# A minibinder on the helical surface of 3-demethoxyubiquinol 3-hydroxylase

The target was 3-demethoxyubiquinol 3-hydroxylase from a Hyphomonadaceae bacterium, with this sequence: MRKPRPIAPGNSAGAQIDKARLAQMLRVDHAGEMAAVEIYKAQKAVFARTANTGDIYRQLDAQEKDEIIHKAEFDKILIERGIRPTIMAPIWQPAAWALGTITALMGEKAAHACTEAVEAVIEEHYLSQETELGATEADLRATIQKFREEETKHKDDAIAFGAKEAVGYPILSAFIKAGCRAAIGISQRI

The starting design was a 66-residue minibinder: SPLTRAQEIAPILLDIAADQVGNPGIGFFHVALAVWVVRLDGRDDPATRSIRRRAREVSRRIRRAQ

Predicted complex (target, then binder):
Amino acid sequence: MRKPRPIAPGNSAGAQIDKARLAQMLRVDHAGEMAAVEIYKAQKAVFARTANTGDIYRQLDAQEKDEIIHKAEFDKILIERGIRPTIMAPIWQPAAWALGTITALMGEKAAHACTEAVEAVIEEHYLSQETELGATEADLRATIQKFREEETKHKDDAIAFGAKEAVGYPILSAFIKAGCRAAIGISQRI
Amino acid sequence: SPLTRAQEIAPILLDIAADQVGNPGIGFFHVALAVWVVRLDGRDDPATRSIRRRAREVSRRIRRAQ
């Protein structure tokens, strides 16, 4: 074996995380937060021109503001740790704009279904990272946990606003989740 | 359906594109979407022709801002 997996002295494999693996995690997290900002921005642009009331615009604006804070924190963490951001941003940005624009044009419930699907995948992904991070990364783990709890709130709010009642919800949700999981998988390998 | 609403959707996309003169990739993306929506509709009426004309105007504006 070229690179055996070392176990930290006297502790489980979760006590210390490989630096290359940490860079993968943070690069994916940063890209995911950037994509979320772009999705909400695109949806807001549509609803600014189409919604009968300001309610969905204000909801998406509040969610975007949370994601901007998340992205800024990962920007800072990448700089502090000398980790380059993903080179995939020129692909993920147009993809996020397409997803946000199309789901918003489909209507308010479809936009909430997009939020529910994207946030569910992000929530799942962050929980997996929290499990993988050990004591030497306790501050990062706490940051990711805080962000996951905010993503859970976005998901629950989307459900409360009728995400699961969108026309074609099972297919729309499955397609969006599959796309998000594929993007994470690609970004971890490239 | 999206096809029966082309005359509602395309102007929205062109308004969005017009606000993106500083970000030409996204602006042209929305212009392309607007034109594609109208093409799928297939109608050739005054509203459709007006949308195509505006798509050219917005595209020129984005290019000039570069």

The site lay on target helices and spanned two stretches, A45 to T50 and Q93 to L105. From binder helix 1, I9 rested on target L105, I12 on target R49 and T50, and I16 on target A45, V46 and R49, while D19 formed a salt bridge with target R49. From binder helix 2, I26 and F29 leaned on target W97, F29 also reached target A98, and H30 hydrogen-bonded to target T101.

Every structure and outcome here came from prediction, and none was measured in a laboratory. All mutations were in the binder, and each design was compared with the parent sequence, meaning the best design up to that point.

## The loop and helices 2 and 3

Once Q20H and F29N were introduced, the predicted interaction strengthened. In the binder's loop, Q20 had made no lasting contact, whereas H20 lay against target W97, a natural partner for a flat ring. On helix 2, N29 gave up phenylalanine's packing on target W97 and A98 for a hydrogen bond to the backbone of target P94.

Elsewhere, binder I16 traded target V46 for W97, binder I12 reached target L105, and binder R5 hydrogen-bonded to that leucine's backbone. Neither mutation could be credited alone, and both entered the parent sequence.

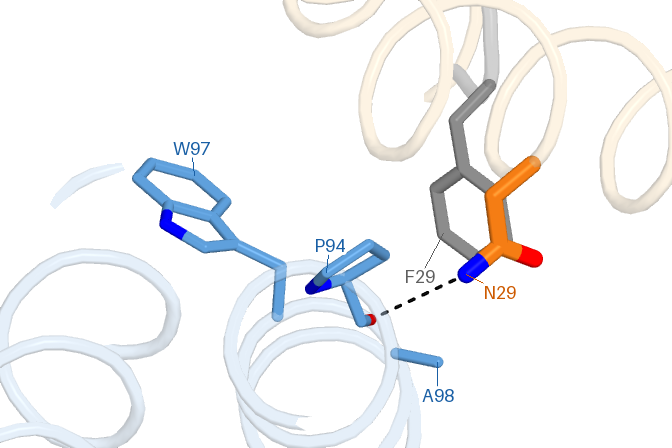
F29N beside target P94, W97 and A98, with the old side chain in gray, the new one in orange and target residues in blue. Here and below, any dashes link polar atoms that lie close in one sampled model; a bond that most other predictions lack is treated as absent in the text.

As a result of E8R and H30N, much of the predicted affinity was lost. Position 8 on helix 1 had no stable target contact with either charge. Binder H30 had packed against target W97 and T101 and hydrogen-bonded to T101, but the smaller N30 offered only a hydrogen bond to W97.

Binder I16 regained target V46, yet I12 left target L105, and binder N23 and I26 both let go of target Q93. Losing the histidine ring was a plausible cause, although this pair could not establish it. The parent sequence was kept.

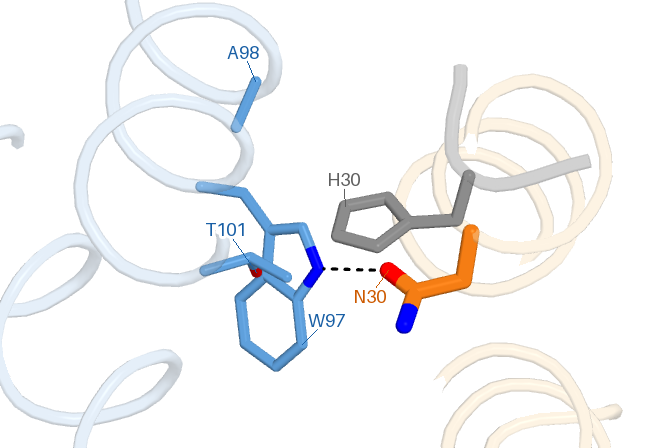
H30N with target W97, A98 and T101.

From what the model said, P46E likely had little effect on binding. Neither proline nor glutamate at this helix 3 position engaged the target, so there was no contact to lose and none was gained. The mutation was not carried forward.

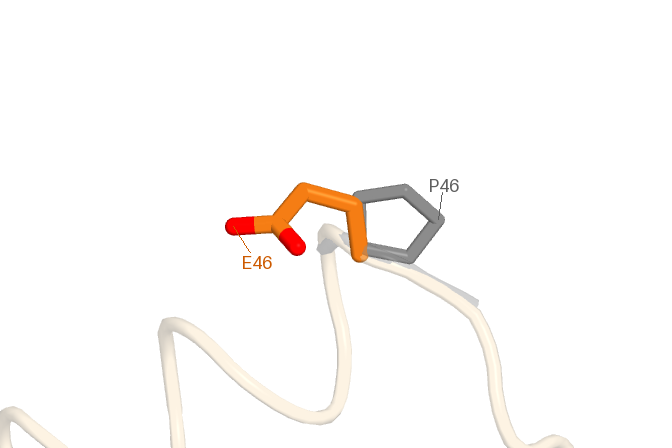
P46E, with no target residue near enough to be drawn.

## Helix 1 opposite target R49 and L105

With I12Q in place, the modelled interaction weakened sharply. Binder I12 had packed against target L105 and R49, whose side chain offers a hydrocarbon stem beneath its charged tip. With glutamine, the model could no longer place the binder reliably. The branched, nonpolar shape of isoleucine probably suited this space, and it stayed in the parent sequence.

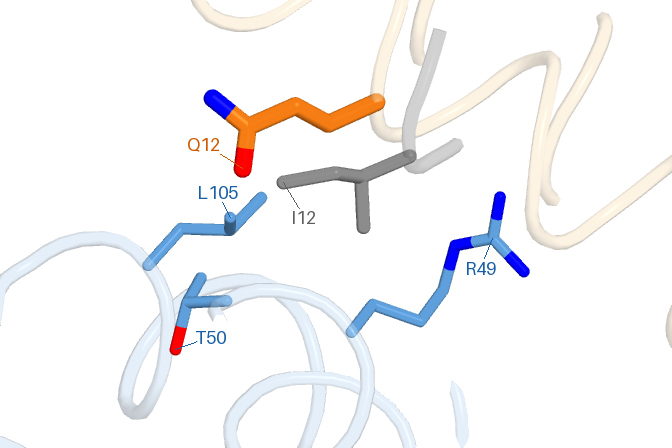
I12Q with target R49, T50 and L105.

L13K cost a large share of the predicted affinity. Binder L13 had met target L105 in a leucine-to-leucine contact, and the lysine design had no dependable bound arrangement. Lysine is longer, unbranched and charged, so it may have disturbed a close nonpolar fit. It was discarded.

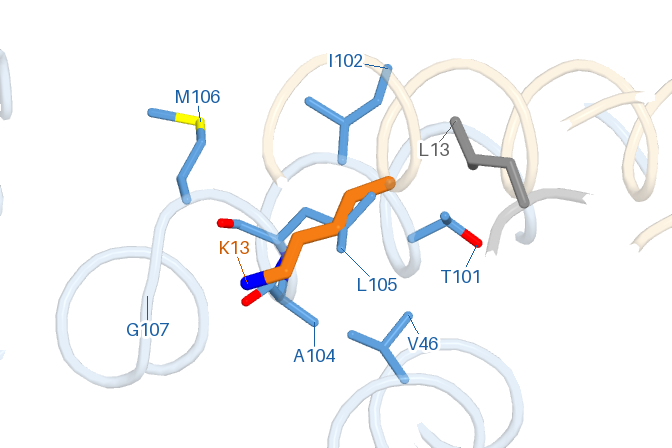
L13K laid onto the earlier design's pose, with target residues including T101, I102 and L105.

According to the model, I12M with G25Y likely diminished binding greatly. Methionine kept position 12 hydrophobic but lacked the branching of the isoleucine that had touched target R49 and L105. On helix 2, a bulky tyrosine replaced a glycine that had only grazed target P94. No convincing complex emerged, and either a poorer fit at 12 or crowding at 25 could have been responsible. Both were dropped.

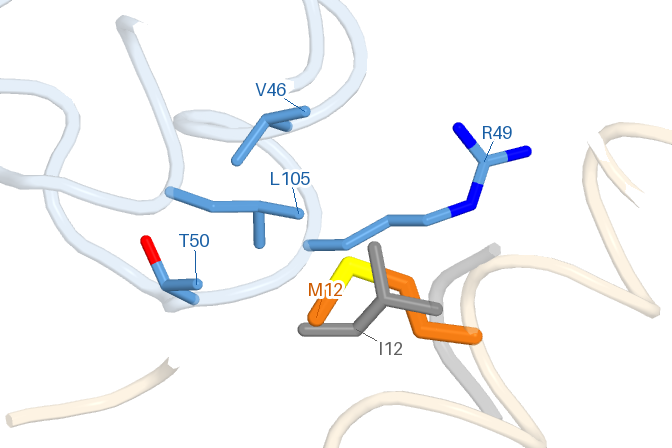
I12M with target V46, R49, T50 and L105.

Once L13W was introduced, the predicted interaction became far weaker. The leucine's contact with target L105 gave way to an uncertain placement of the whole binder. Since tryptophan is largely nonpolar, hydrophobicity alone seemed insufficient here: both it and lysine departed from leucine's compact shape. The parent sequence retained L13.

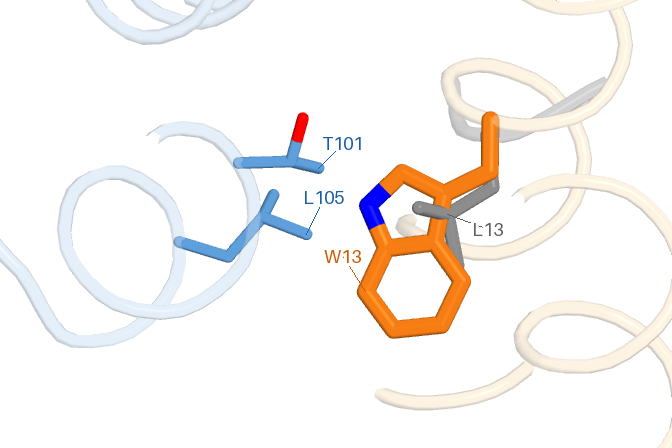
L13W laid onto the earlier design's pose, with target T101 and L105.

As a result of L13F and D19H, computed affinity fell steeply. Phenylalanine put a rigid ring where leucine had met target L105, and histidine removed the negative charge that had paired with target R49. The model settled on no trustworthy pose. The result agreed with a need for leucine's shape, but the cost of changing D19 could not be separated out. Neither mutation was kept.

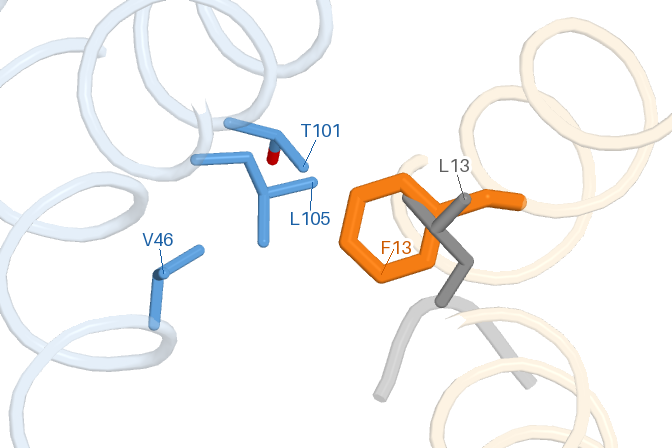
L13F laid onto the earlier design's pose, with target V46, T101 and L105.

## Positions across helices 1 and 2

From what the model said, F28R likely enhanced binding. Neither phenylalanine nor arginine at this helix 2 position touched the target consistently, so the contacts did not explain the gain. An indirect effect on the binder's fold or surface charge was possible. R28 joined H20 and N29 in the parent sequence.

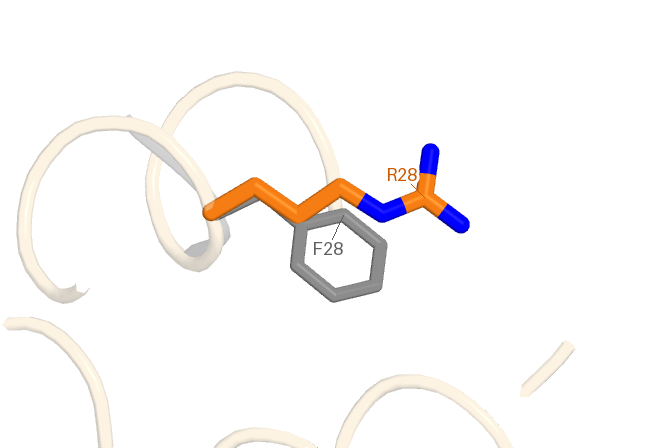
F28R, with no target residue within drawing range.

When I12L and I16T were introduced, the modelled interaction weakened severely. Binder I12 had lain against target R49 and L105, and I16 against target W97. Leucine moved the branch point at 12, while threonine made 16 smaller and more polar. These looked like modest changes, yet the bound arrangement became unreliable, perhaps because the packing along helix 1 had little slack. Blame could not be divided between them, and both isoleucines stayed.

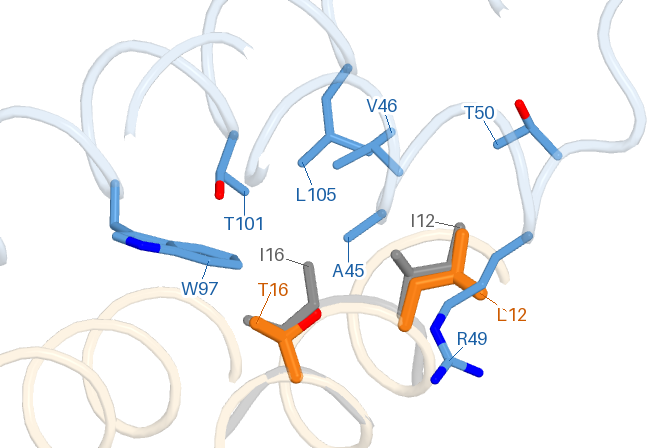
I16T and I12L laid onto the earlier design's pose, with target residues including R49, W97 and L105.

With L13P and L33F, predicted affinity was largely lost. The two binder leucines had packed against target L105 and I102, respectively, and the new design could not be docked with confidence. Proline lacks a backbone amide hydrogen and may have distorted helix 1, besides removing leucine's shape. Phenylalanine might have crowded target I102, but it was never tested alone. The parent sequence stood.

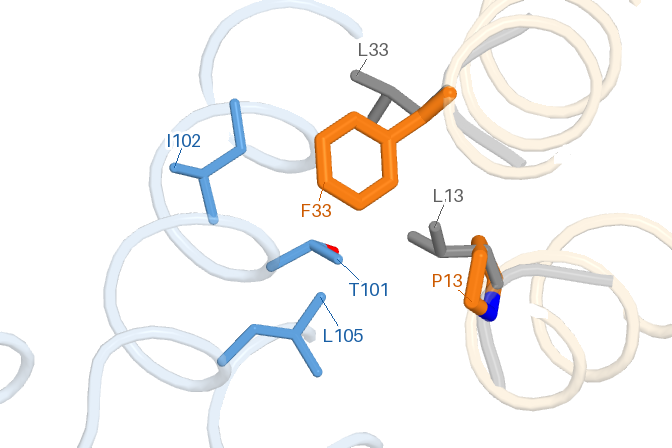
L33F and L13P laid onto the earlier design's pose, with target T101, I102 and L105.

The model indicated that H30N, this time alone, likely diminished binding by a wide margin. In the parent sequence, histidine both packed against target W97 and T101 and hydrogen-bonded to T101. With asparagine, no credible complex was found. This mutation was thus damaging without E8R, probably because an amide can hydrogen-bond but cannot supply a ring's packing surface. H30 was retained.

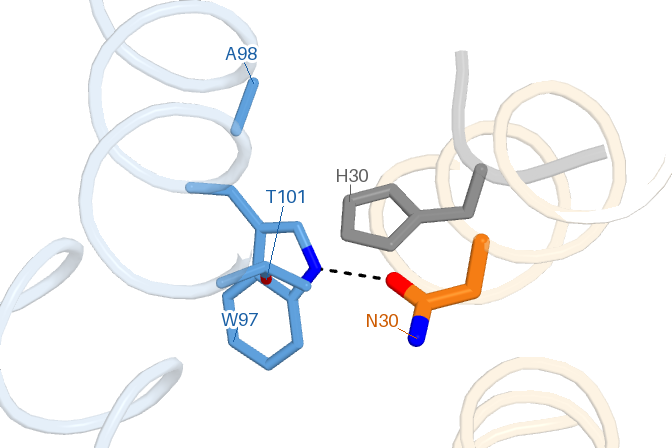
H30N as a single mutation, with target W97, A98 and T101.

Once I16F and G25L were introduced, the predicted interaction weakened drastically. Binder I16 had rested on target W97, and G25 had just brushed target P94. Both replacements added bulk, and the binder's position became uncertain. Both designs that enlarged G25 fared badly, which hinted at limited room there, but each also changed an interface isoleucine. This pair was set aside.

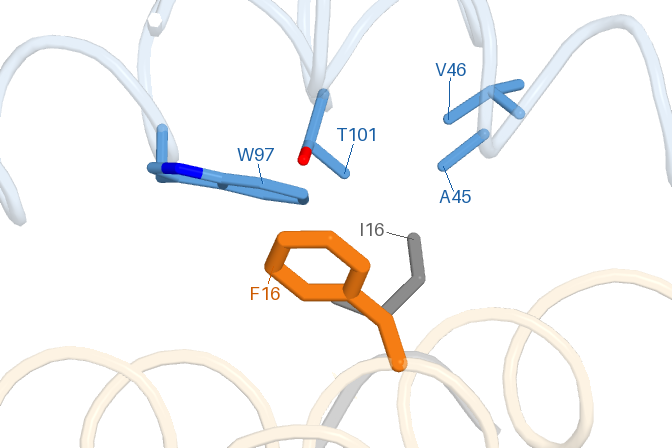
I16F laid onto the earlier design's pose, with target A45, V46, W97 and T101.

As a result of D15V, a great deal of predicted affinity was lost. Binder D15, on helix 1, had both packed against target R49 and formed a salt bridge with it. Valine could not pair with that charge, and the model gave no secure pose. D19, one helical turn away, apparently could not compensate, though valine's low helix propensity may also have contributed. D15 remained.

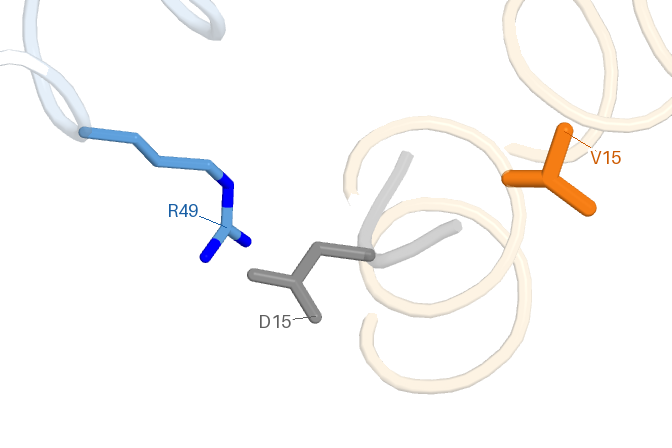
D15V laid onto the earlier design's pose, with target R49.

## The patch at target A98 and I102, and binder helix 3

From what the model said, N29F likely enhanced binding. By this stage, binder N29 made only glancing contact with target P94. The restored phenylalanine packed against target A98 and I102, a nonpolar patch that seemed better served by a ring than by an amide, even though binder I12 lost contact with target L105.

F29 returned to the parent sequence. This suggested that the first design's gain had owed more to Q20H than to F29N, although F28R had changed the background in between.

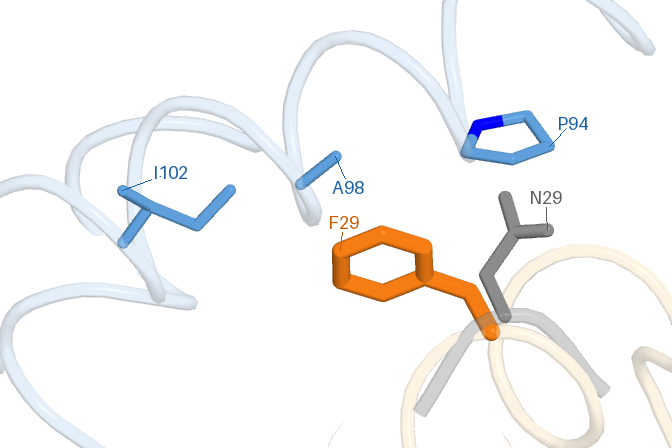
N29F with target P94, A98 and I102.

Once F29W was introduced, the modelled interaction weakened markedly. The larger ring kept target A98 but lost I102, and binder I26 came away from target P94. Tryptophan probably fitted the patch poorly and displaced its neighbour. Phenylalanine had now outperformed both a smaller polar residue and a larger aromatic one, and it was kept.

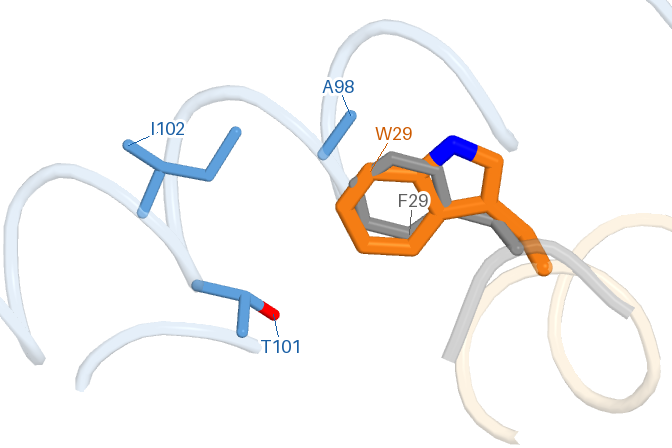
F29W with target A98, T101 and I102.

As a result of S50A, predicted affinity was essentially neither gained nor lost. This helix 3 position had no persistent target contact as serine or alanine, so removing the hydroxyl cost the interface nothing apparent. The parent sequence was unchanged.

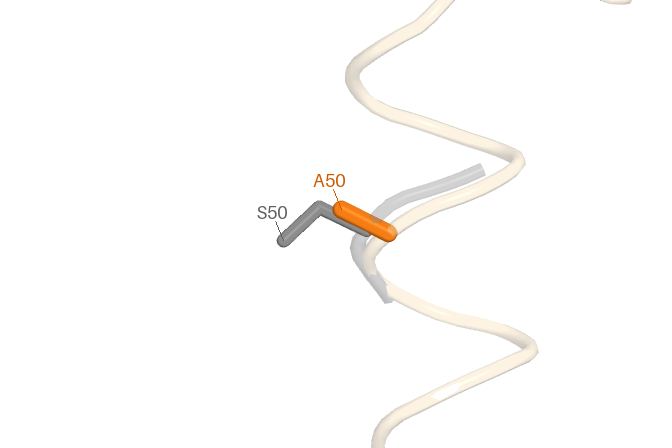
S50A, with no target residue close enough to show.

## What the target wanted from a binder

The best design overall was the one obtained with N29F. It differed from the start only by Q20H and F28R, had a confidently modelled interface, and was predicted to bind far better.

Its sequence was: SPLTRAQEIAPILLDIAADHVGNPGIGRFHVALAVWVVRLDGRDDPATRSIRRRAREVSRRIRRAQ

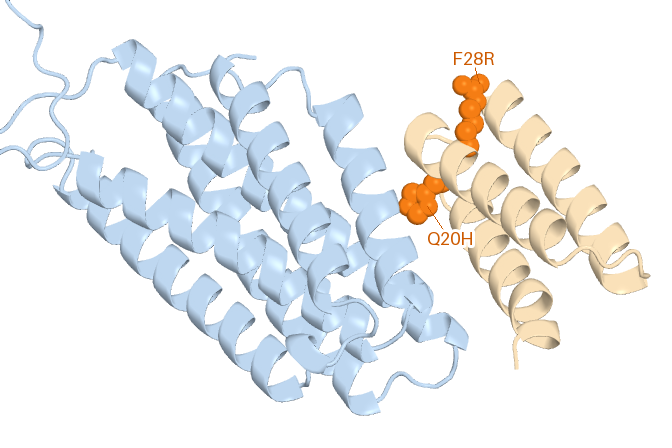
The whole final complex, with the target in pale blue, the binder in pale orange and the side chains that differ from the start as orange spheres.

On binder helix 1, the predictions favored branched nonpolar side chains: I9 and L13 toward target L105, I12 against target R49, and I16 against target A45 and W97. Acidic D15 and D19 both paired with target R49, with the clearer evidence for D15, which was mutated alone.

Around target W97, the favored design offered rings from H20 and H30, the latter also hydrogen-bonding to target T101. Binder I26 covered target Q93, P94 and W97, binder N23 hydrogen-bonded to target Q93, and a phenylalanine at 29 suited target A98 and I102. Arginine was preferred to phenylalanine at 28 for reasons the contacts did not reveal, while the changes at binder positions 46 and 50 mattered little.

The predictions argued against glutamine at 12, a charged or oversized residue at 13, valine in place of the acid at 15, tryptophan at 29, and asparagine at 29 or 30. Changes at 16, 19, 25 and 33 were tried only in pairs and so called for caution without proving individual harm. Across the nonpolar contacts, matching the shape appeared to count for more than adding hydrophobic bulk.